Nanobody variants against chorismate mutase AroH

The target was AroH, a chorismate mutase, which converts chorismate to prephenate in aromatic amino acid biosynthesis. The site lay across helical stretches and their adjoining loops.

Target sequence: MVRGIRGAITVEEDTPEAIHQATRELLLKMLEANGIQSHEELAAIIFTVTEDLCSAFPAEAARQIGMHRVPLLSAREVPVPGSLPRVIRVLALWNADVPQEAVKHVYLREAVRLRPDLESAQ

Starting nanobody: QLQLVESGGGLVQAGGSMRLSCAASGSISRYIMGWHRQAPGKQRELVAAILNAFELYDDSVKGRFTISRDNTKNTVYLQMNSLKVEDTAVYYCARDYLSKDGYDYWGQGTQVTVSS

A model of the two together, with the target as the first chain:
Amino acid sequence: MVRGIRGAITVEEDTPEAIHQATRELLLKMLEANGIQSHEELAAIIFTVTEDLCSAFPAEAARQIGMHRVPLLSAREVPVPGSLPRVIRVLALWNADVPQEAVKHVYLREAVRLRPDLESAQ
Amino acid sequence: QLQLVESGGGLVQAGGSMRLSCAASGSISRYIMGWHRQAPGKQRELVAAILNAFELYDDSVKGRFTISRDNTKNTVYLQMNSLKVEDTAVYYCARDYLSKDGYDYWGQGTQVTVSS
């Protein structure tokens, strides 16, 4: 069974270091929140970045934490006027036998504004 | 509340090996655990972190250091090989080192001195 895990984080500035650090933080928190044990549990990870982030691929952060065999895709986010700036969004496809409502989505820093109900990511 | 106690530091010759241990007073099995270090006059920096099968290493130690843990003993390890003088620092164990919202749990640190 495949479940989708959503994540989002804001980045303080458009530099490779800031993008990778923010993305590593988000990924590790998503893994921790859902109790993910191994790389083999992940089918793929899709990253989007807003137009004001162009210095690095956020997917490199996944390789930095050892996700060498997980398929990764980095893409441009839809540029809706008025949307929150400097956002990295993640969709992780997780091979898990859990109900969709048991999945823990993670919103960090200013990206907490993107949660539909402002509930804790815990 | 959670207590972290580092051990295993000391004096070692360049090119040598050393293993640090971090004993936790409670379960660490579901948490991000990490090793940081602080050299004299420098800021504390991340050395390595572990969450289950996921590991992260600073570039300066990649290939030389290995982070691991034993959940039955609530202990995190740092195996340090091919040590260099620039690895000289106080090494700290931490839980949830990536959190920005409140507290980290930190040990008191263990000194590692690499002599030429």

On the target, the site took in helix residues between Gln21 and Glu32, the region from Gly35 to Leu42, and Gln64 to Met67. Numbering here is sequential along each chain and follows no antibody scheme. Every structure and binding verdict came from computation, with no experiment behind it. Each design was made from, and compared with, the best one so far, called the template.

1. The first design put glutamine in place of Leu51, a CDR2 residue that rested against the target's Leu28, Leu31 and Glu32. Per the model, binding moved sharply downward, and the template stayed. No reliable pose emerged for the variant. A polar amide was probably a poor partner for the target's leucines.

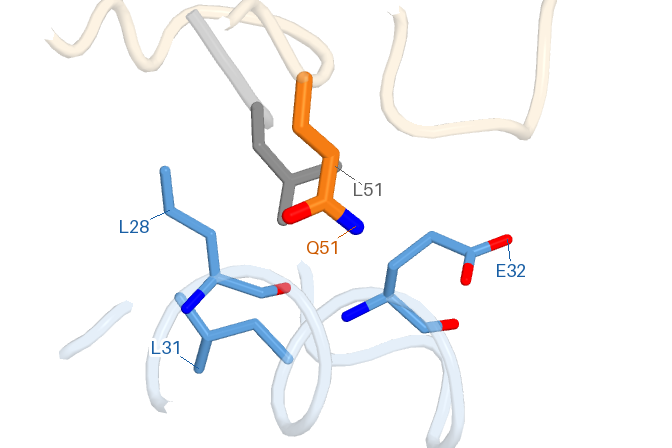
Glutamine in place of Leu51 by target Leu28, Leu31 and Glu32, with the old side chain gray, the new one orange and target residues blue. Throughout, dashed lines are the polar contacts of just the one model drawn; a bond that most other predictions lack is treated as absent in the text.

2. In CDR3, glutamate went in place of Asp96, which formed a salt bridge with target Lys29 and sat near the like-charged Glu32. With this mutation, the nanobody was predicted to bind worse, so aspartate stayed. Glu96 kept the bridge and lost the close approach to Glu32, so the contacts did not explain the drop.

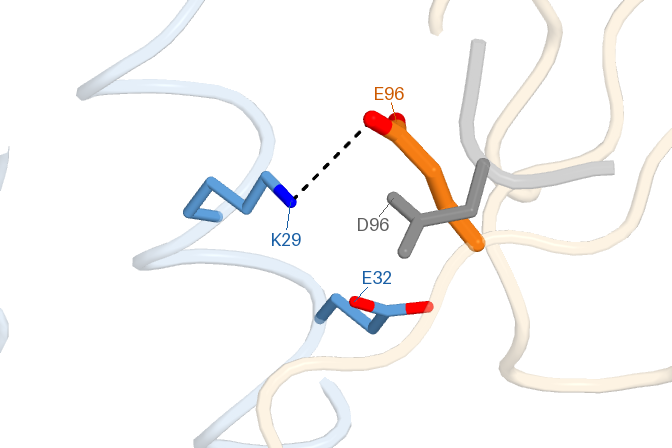
Glutamate in place of Asp96, with target Lys29 and Glu32.

3. Next came glutamine in place of Phe54, whose ring reached from CDR2 to target Leu31, Ile36, Ser38, His39 and Met67. In predicted binding, this design ranked far below the template and was dropped. It could not be placed on the target with confidence, which suggested that this largely nonpolar patch depended on the ring.

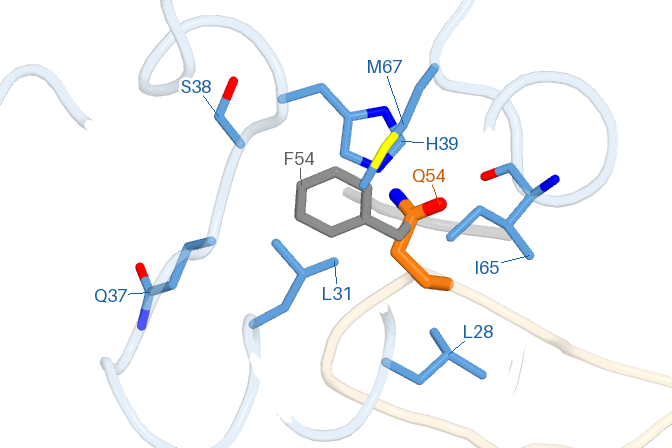
Glutamine in place of Phe54, with target residues including Leu31, His39 and Met67.

4. In CDR1, lysine went in place of Tyr31, which only grazed target Glu32. Predicted binding moved upward, and this became the template. Lys31 also just brushed Glu32, so direct contacts did not account for the gain, though longer-range attraction to the acid may have helped.

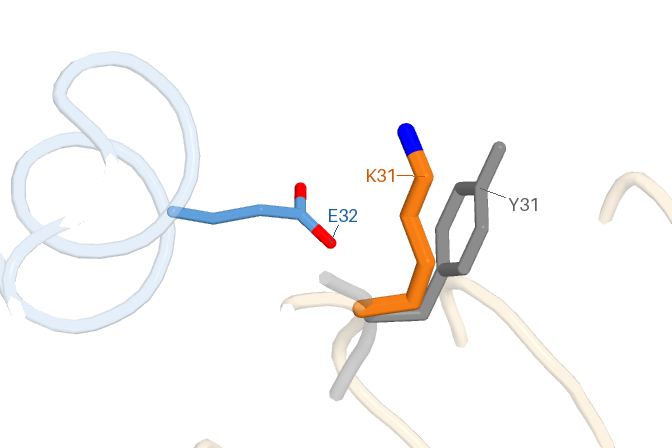
Lysine in place of Tyr31, with target Glu32.

5. This design had isoleucine in place of Leu98, a CDR3 residue lying against target Glu25 and Leu28. The nanobody was predicted to bind about the same, and leucine was retained. Ile98 kept those neighbors and also reached Lys29. The surface apparently accepted either shape of aliphatic side chain.

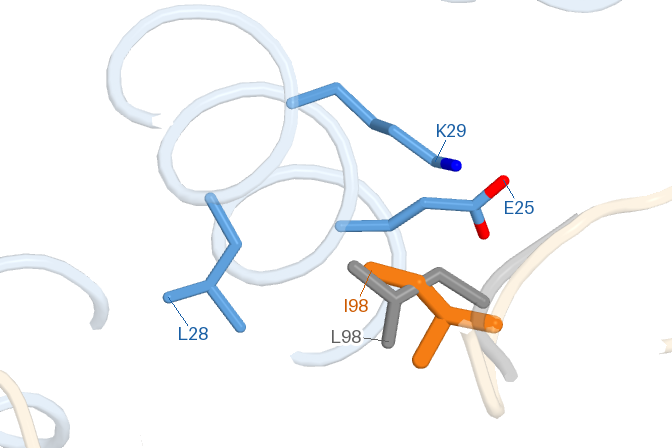
Isoleucine in place of Leu98, with target Glu25, Leu28 and Lys29.

6. Phenylalanine was tried in place of Leu51, over target Leu28, Leu31 and Glu32. The prediction ranked it far below the template, which stood. The ring touched Leu31, Glu32 and Gly35 but had left Leu28. Taken with the glutamine result, this suggested that the position needed leucine's size and shape as well as its hydrophobicity.

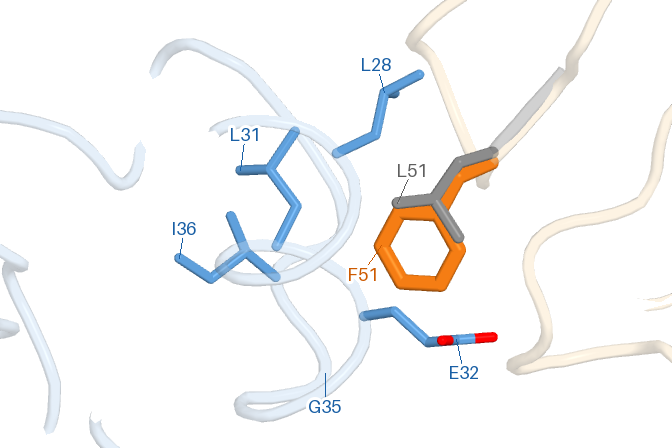
Phenylalanine in place of Leu51, with target Leu28, Leu31, Glu32, Gly35 and Ile36.

7. Arginine went in place of Phe54, the ring nestled among target Leu31, Ile36, Ser38, His39 and Met67. Modelled binding moved steeply downward, and the mutation was discarded. There was no trustworthy pose to inspect. Burying a charge among mostly nonpolar groups would presumably have cost too much in lost hydration.

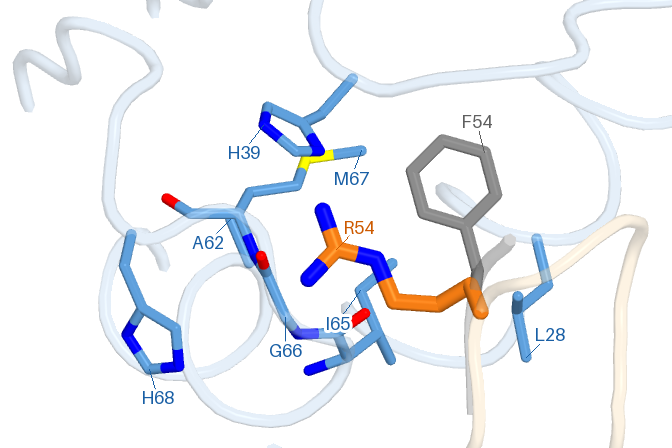
Arginine in place of Phe54, laid onto the earlier design's pose, with target residues including His39, Ile65 and Met67.

8. Asparagine went in place of Arg30, a CDR1 residue with only glancing contact to target Glu32 and Gln37. With it, the nanobody was predicted to bind better, and the design became the template, carrying Lys31 along. Asn30 hydrogen-bonded to the backbone of Glu32. Elsewhere, the nanobody's Ala53 gained contact with target Ser38 and a backbone hydrogen bond to His39. The shorter side chain may have both supplied its own bond and let CDR2 settle closer.

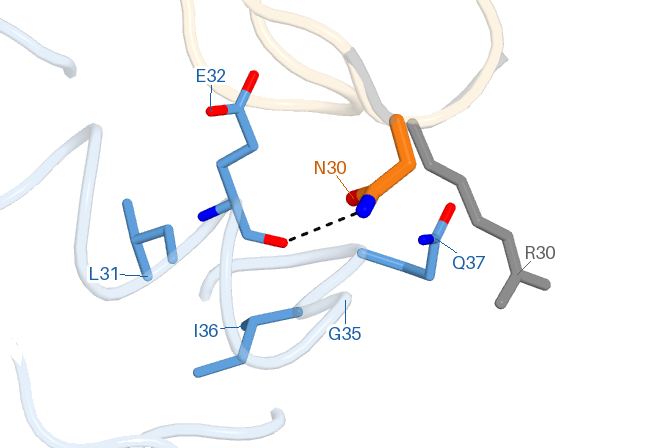
Asparagine in place of Arg30, with target residues including Glu32, Gly35 and Gln37.

9. In CDR2, asparagine went in place of Leu56, which leaned on target Arg24, Gln64 and Ile65. This design ranked below the template in computed binding and was not kept. Asn56 hydrogen-bonded to Arg24 but gave up the packing, and the nanobody's Ala53 lost its contacts with Ser38 and His39. The polar bond seemingly did not repay the lost surface.

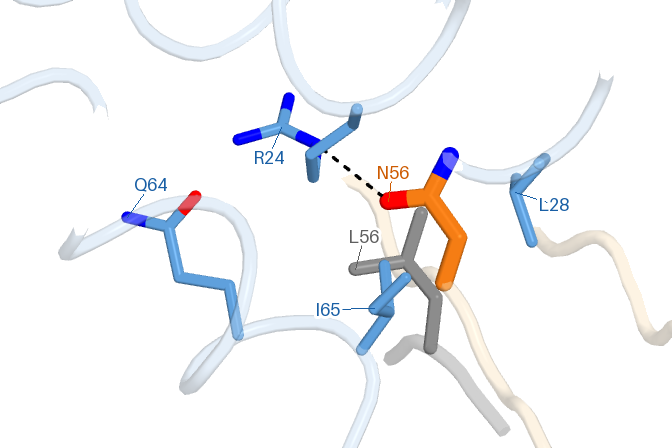
Asparagine in place of Leu56, with target Arg24, Leu28, Gln64 and Ile65.

10. Tryptophan went in place of Phe54, which still touched target Leu31, Ile36, Ser38, His39 and Met67. Per the model, binding moved downward, so phenylalanine stayed. The indole kept most of that packing and hydrogen-bonded to the Ile36 backbone, but the nanobody's Ala53 lost its hold on target Gln37, Ser38 and His39. The larger ring probably pushed its own loop out of position.

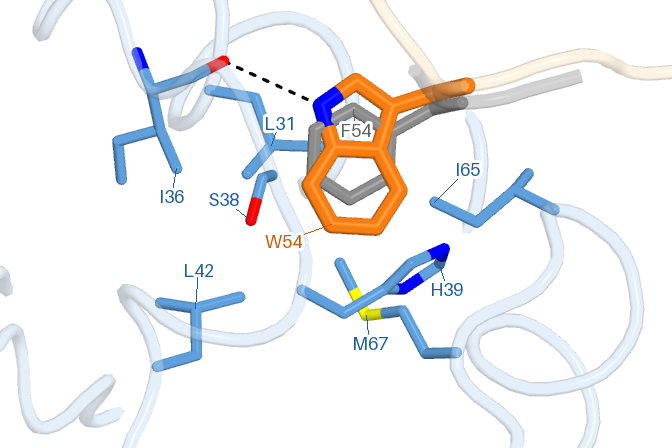
Tryptophan in place of Phe54, with target residues including Leu31, Ile36, His39 and Met67.

11. Tyrosine was tried in place of Leu56, which lay against target Arg24, Gln64 and Ile65. The nanobody was predicted to bind better, and Tyr56 joined Asn30 and Lys31 in the template. It touched Arg24 and Gln64 but no longer Ile65, so the contacts alone did not explain the gain. A flat ring may have covered those long side chains better than leucine did.

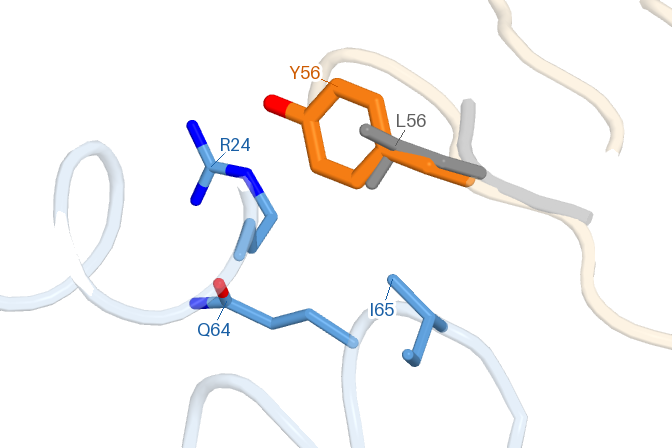
Tyrosine in place of Leu56, with target Arg24, Gln64 and Ile65.

12. Aspartate then went in place of Tyr56, the ring resting on target Arg24 and Gln64. In modelled binding, the design ranked far below the template, and tyrosine remained. Asp56 touched Arg24 and Ile65 and even formed a salt bridge with Arg24. As with asparagine, a short polar group seemed unable to replace broad packing, and stripping water from a carboxylate may have added to the cost.

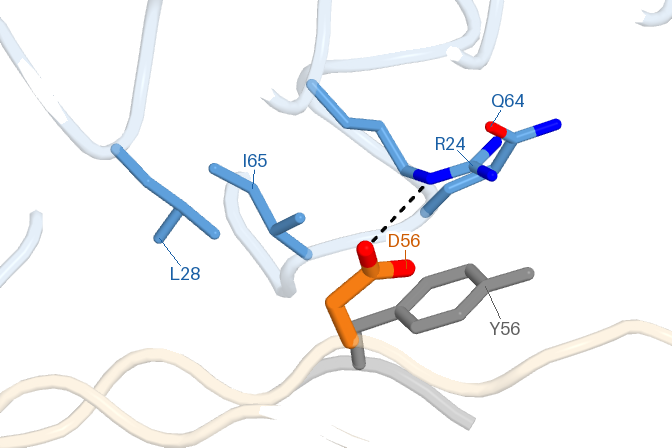
Aspartate in place of Tyr56, with target Arg24, Leu28, Gln64 and Ile65.

13. Serine went in place of Phe54, which in this template touched target Leu42 as well as Leu31, Ile36, Ser38, His39 and Met67. Computed binding moved downward, leaving the template unchanged. Ser54 hydrogen-bonded to His39 and touched Ile65, while the backbone bond from the nanobody's Ala53 to target Gln37 disappeared. Serine probably left the patch underfilled. Its penalty was milder than those of glutamine and arginine on earlier templates, perhaps because it had less polar bulk to accommodate.

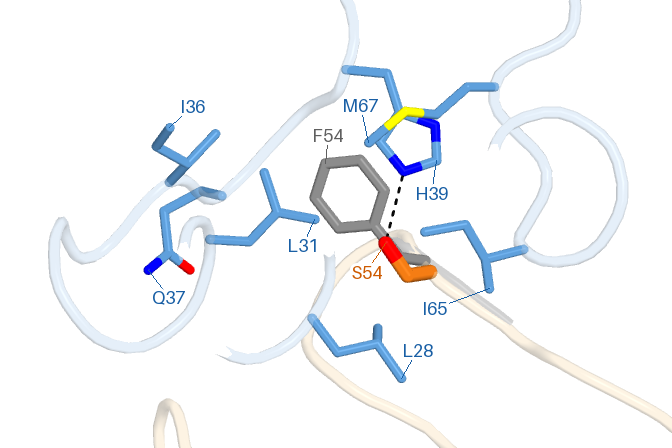
Serine in place of Phe54, with target residues including Gln37, His39 and Ile65.

14. In CDR1, tyrosine went in place of Ile32, which sat against target Leu28, Lys29 and Glu32 and made a backbone hydrogen bond to Glu32. With this mutation, the nanobody was predicted to bind worse, so it was set aside. Tyr32 kept only the Leu28 contact, and the nanobody's Leu98 came away from target Glu25. The ring was likely too bulky to lie flush with the helix.

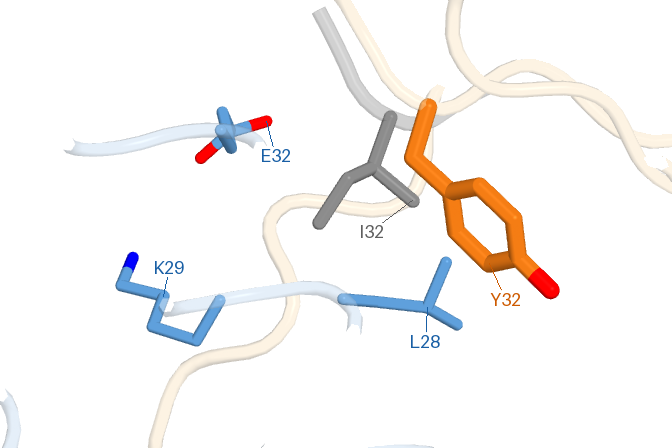
Tyrosine in place of Ile32, with target Leu28, Lys29 and Glu32.

15. Alanine was tried in place of Ile32, over the same target residues, Leu28, Lys29 and Glu32. The prediction ranked this design below the template, and isoleucine stayed. The backbone hydrogen bond to Glu32 survived, but the side-chain packing vanished. Together with tyrosine, this pointed to a need for a medium-sized side chain.

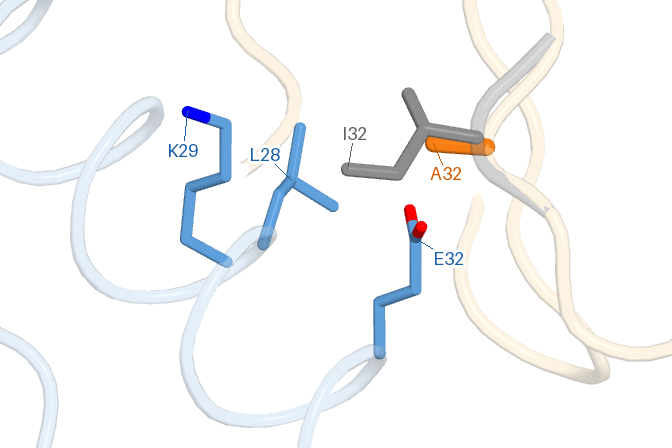
Alanine in place of Ile32, with target Leu28, Lys29 and Glu32.

16. Isoleucine went in place of Phe54, which was surrounded by target Leu31, Ile36, Ser38, His39, Leu42 and Met67. Per the model, binding moved downward, and the template stood. Ile54 touched Leu31, Ser38 and Ile65 but missed the rest, while the nanobody's Tyr56 picked up Ile65. Hydrophobicity without the ring's reach was apparently not enough.

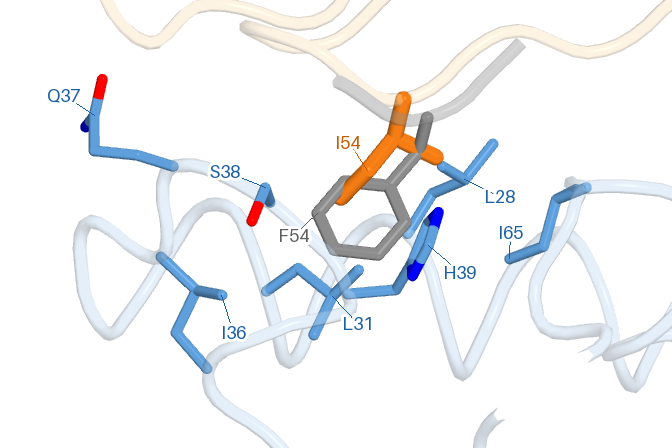
Isoleucine in place of Phe54, with target residues including Leu31, Ser38 and Ile65.

The best overall was design 11, with asparagine in place of Arg30, lysine in place of Tyr31 and tyrosine in place of Leu56. It was predicted to bind far better than the start, with a confidently modelled interface.

Final sequence: QLQLVESGGGLVQAGGSMRLSCAASGSISNKIMGWHRQAPGKQRELVAAILNAFEYYDDSVKGRFTISRDNTKNTVYLQMNSLKVEDTAVYYCARDYLSKDGYDYWGQGTQVTVSS

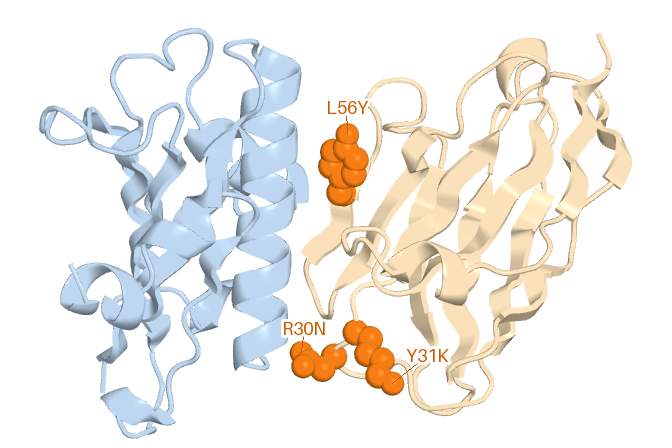
The final complex, with the target pale blue, the nanobody pale orange and the side chains that differ from the start as orange spheres.

The predictions favored a closely fitted nonpolar core over the target's Leu28, Leu31, Ile36 and Met67. On the nanobody, that meant medium aliphatic side chains at Ile32 and Leu51, and a phenyl ring at Phe54, which outranked every replacement tried. Around the core, they favored tyrosine at position 56 against target Arg24 and Gln64, asparagine at 30 bonding to the backbone of target Glu32, and lysine at 31. Aspartate was preferred to glutamate at 96, opposite target Lys29, while 98 took leucine or isoleucine.

The best model also had the nanobody's Asn52, Ala53 and Glu55 hydrogen-bonded to the target backbone at Ile36, Gln37 and Ile65, and its Arg95 paired with target Glu32, though none of these positions was varied. The predictions disfavored polar or charged residues at 51 and 54, oversized rings at 32, 51 and 54, undersized side chains at 32 and 54, and short polar groups at 56, even when these brought a new hydrogen bond or salt bridge.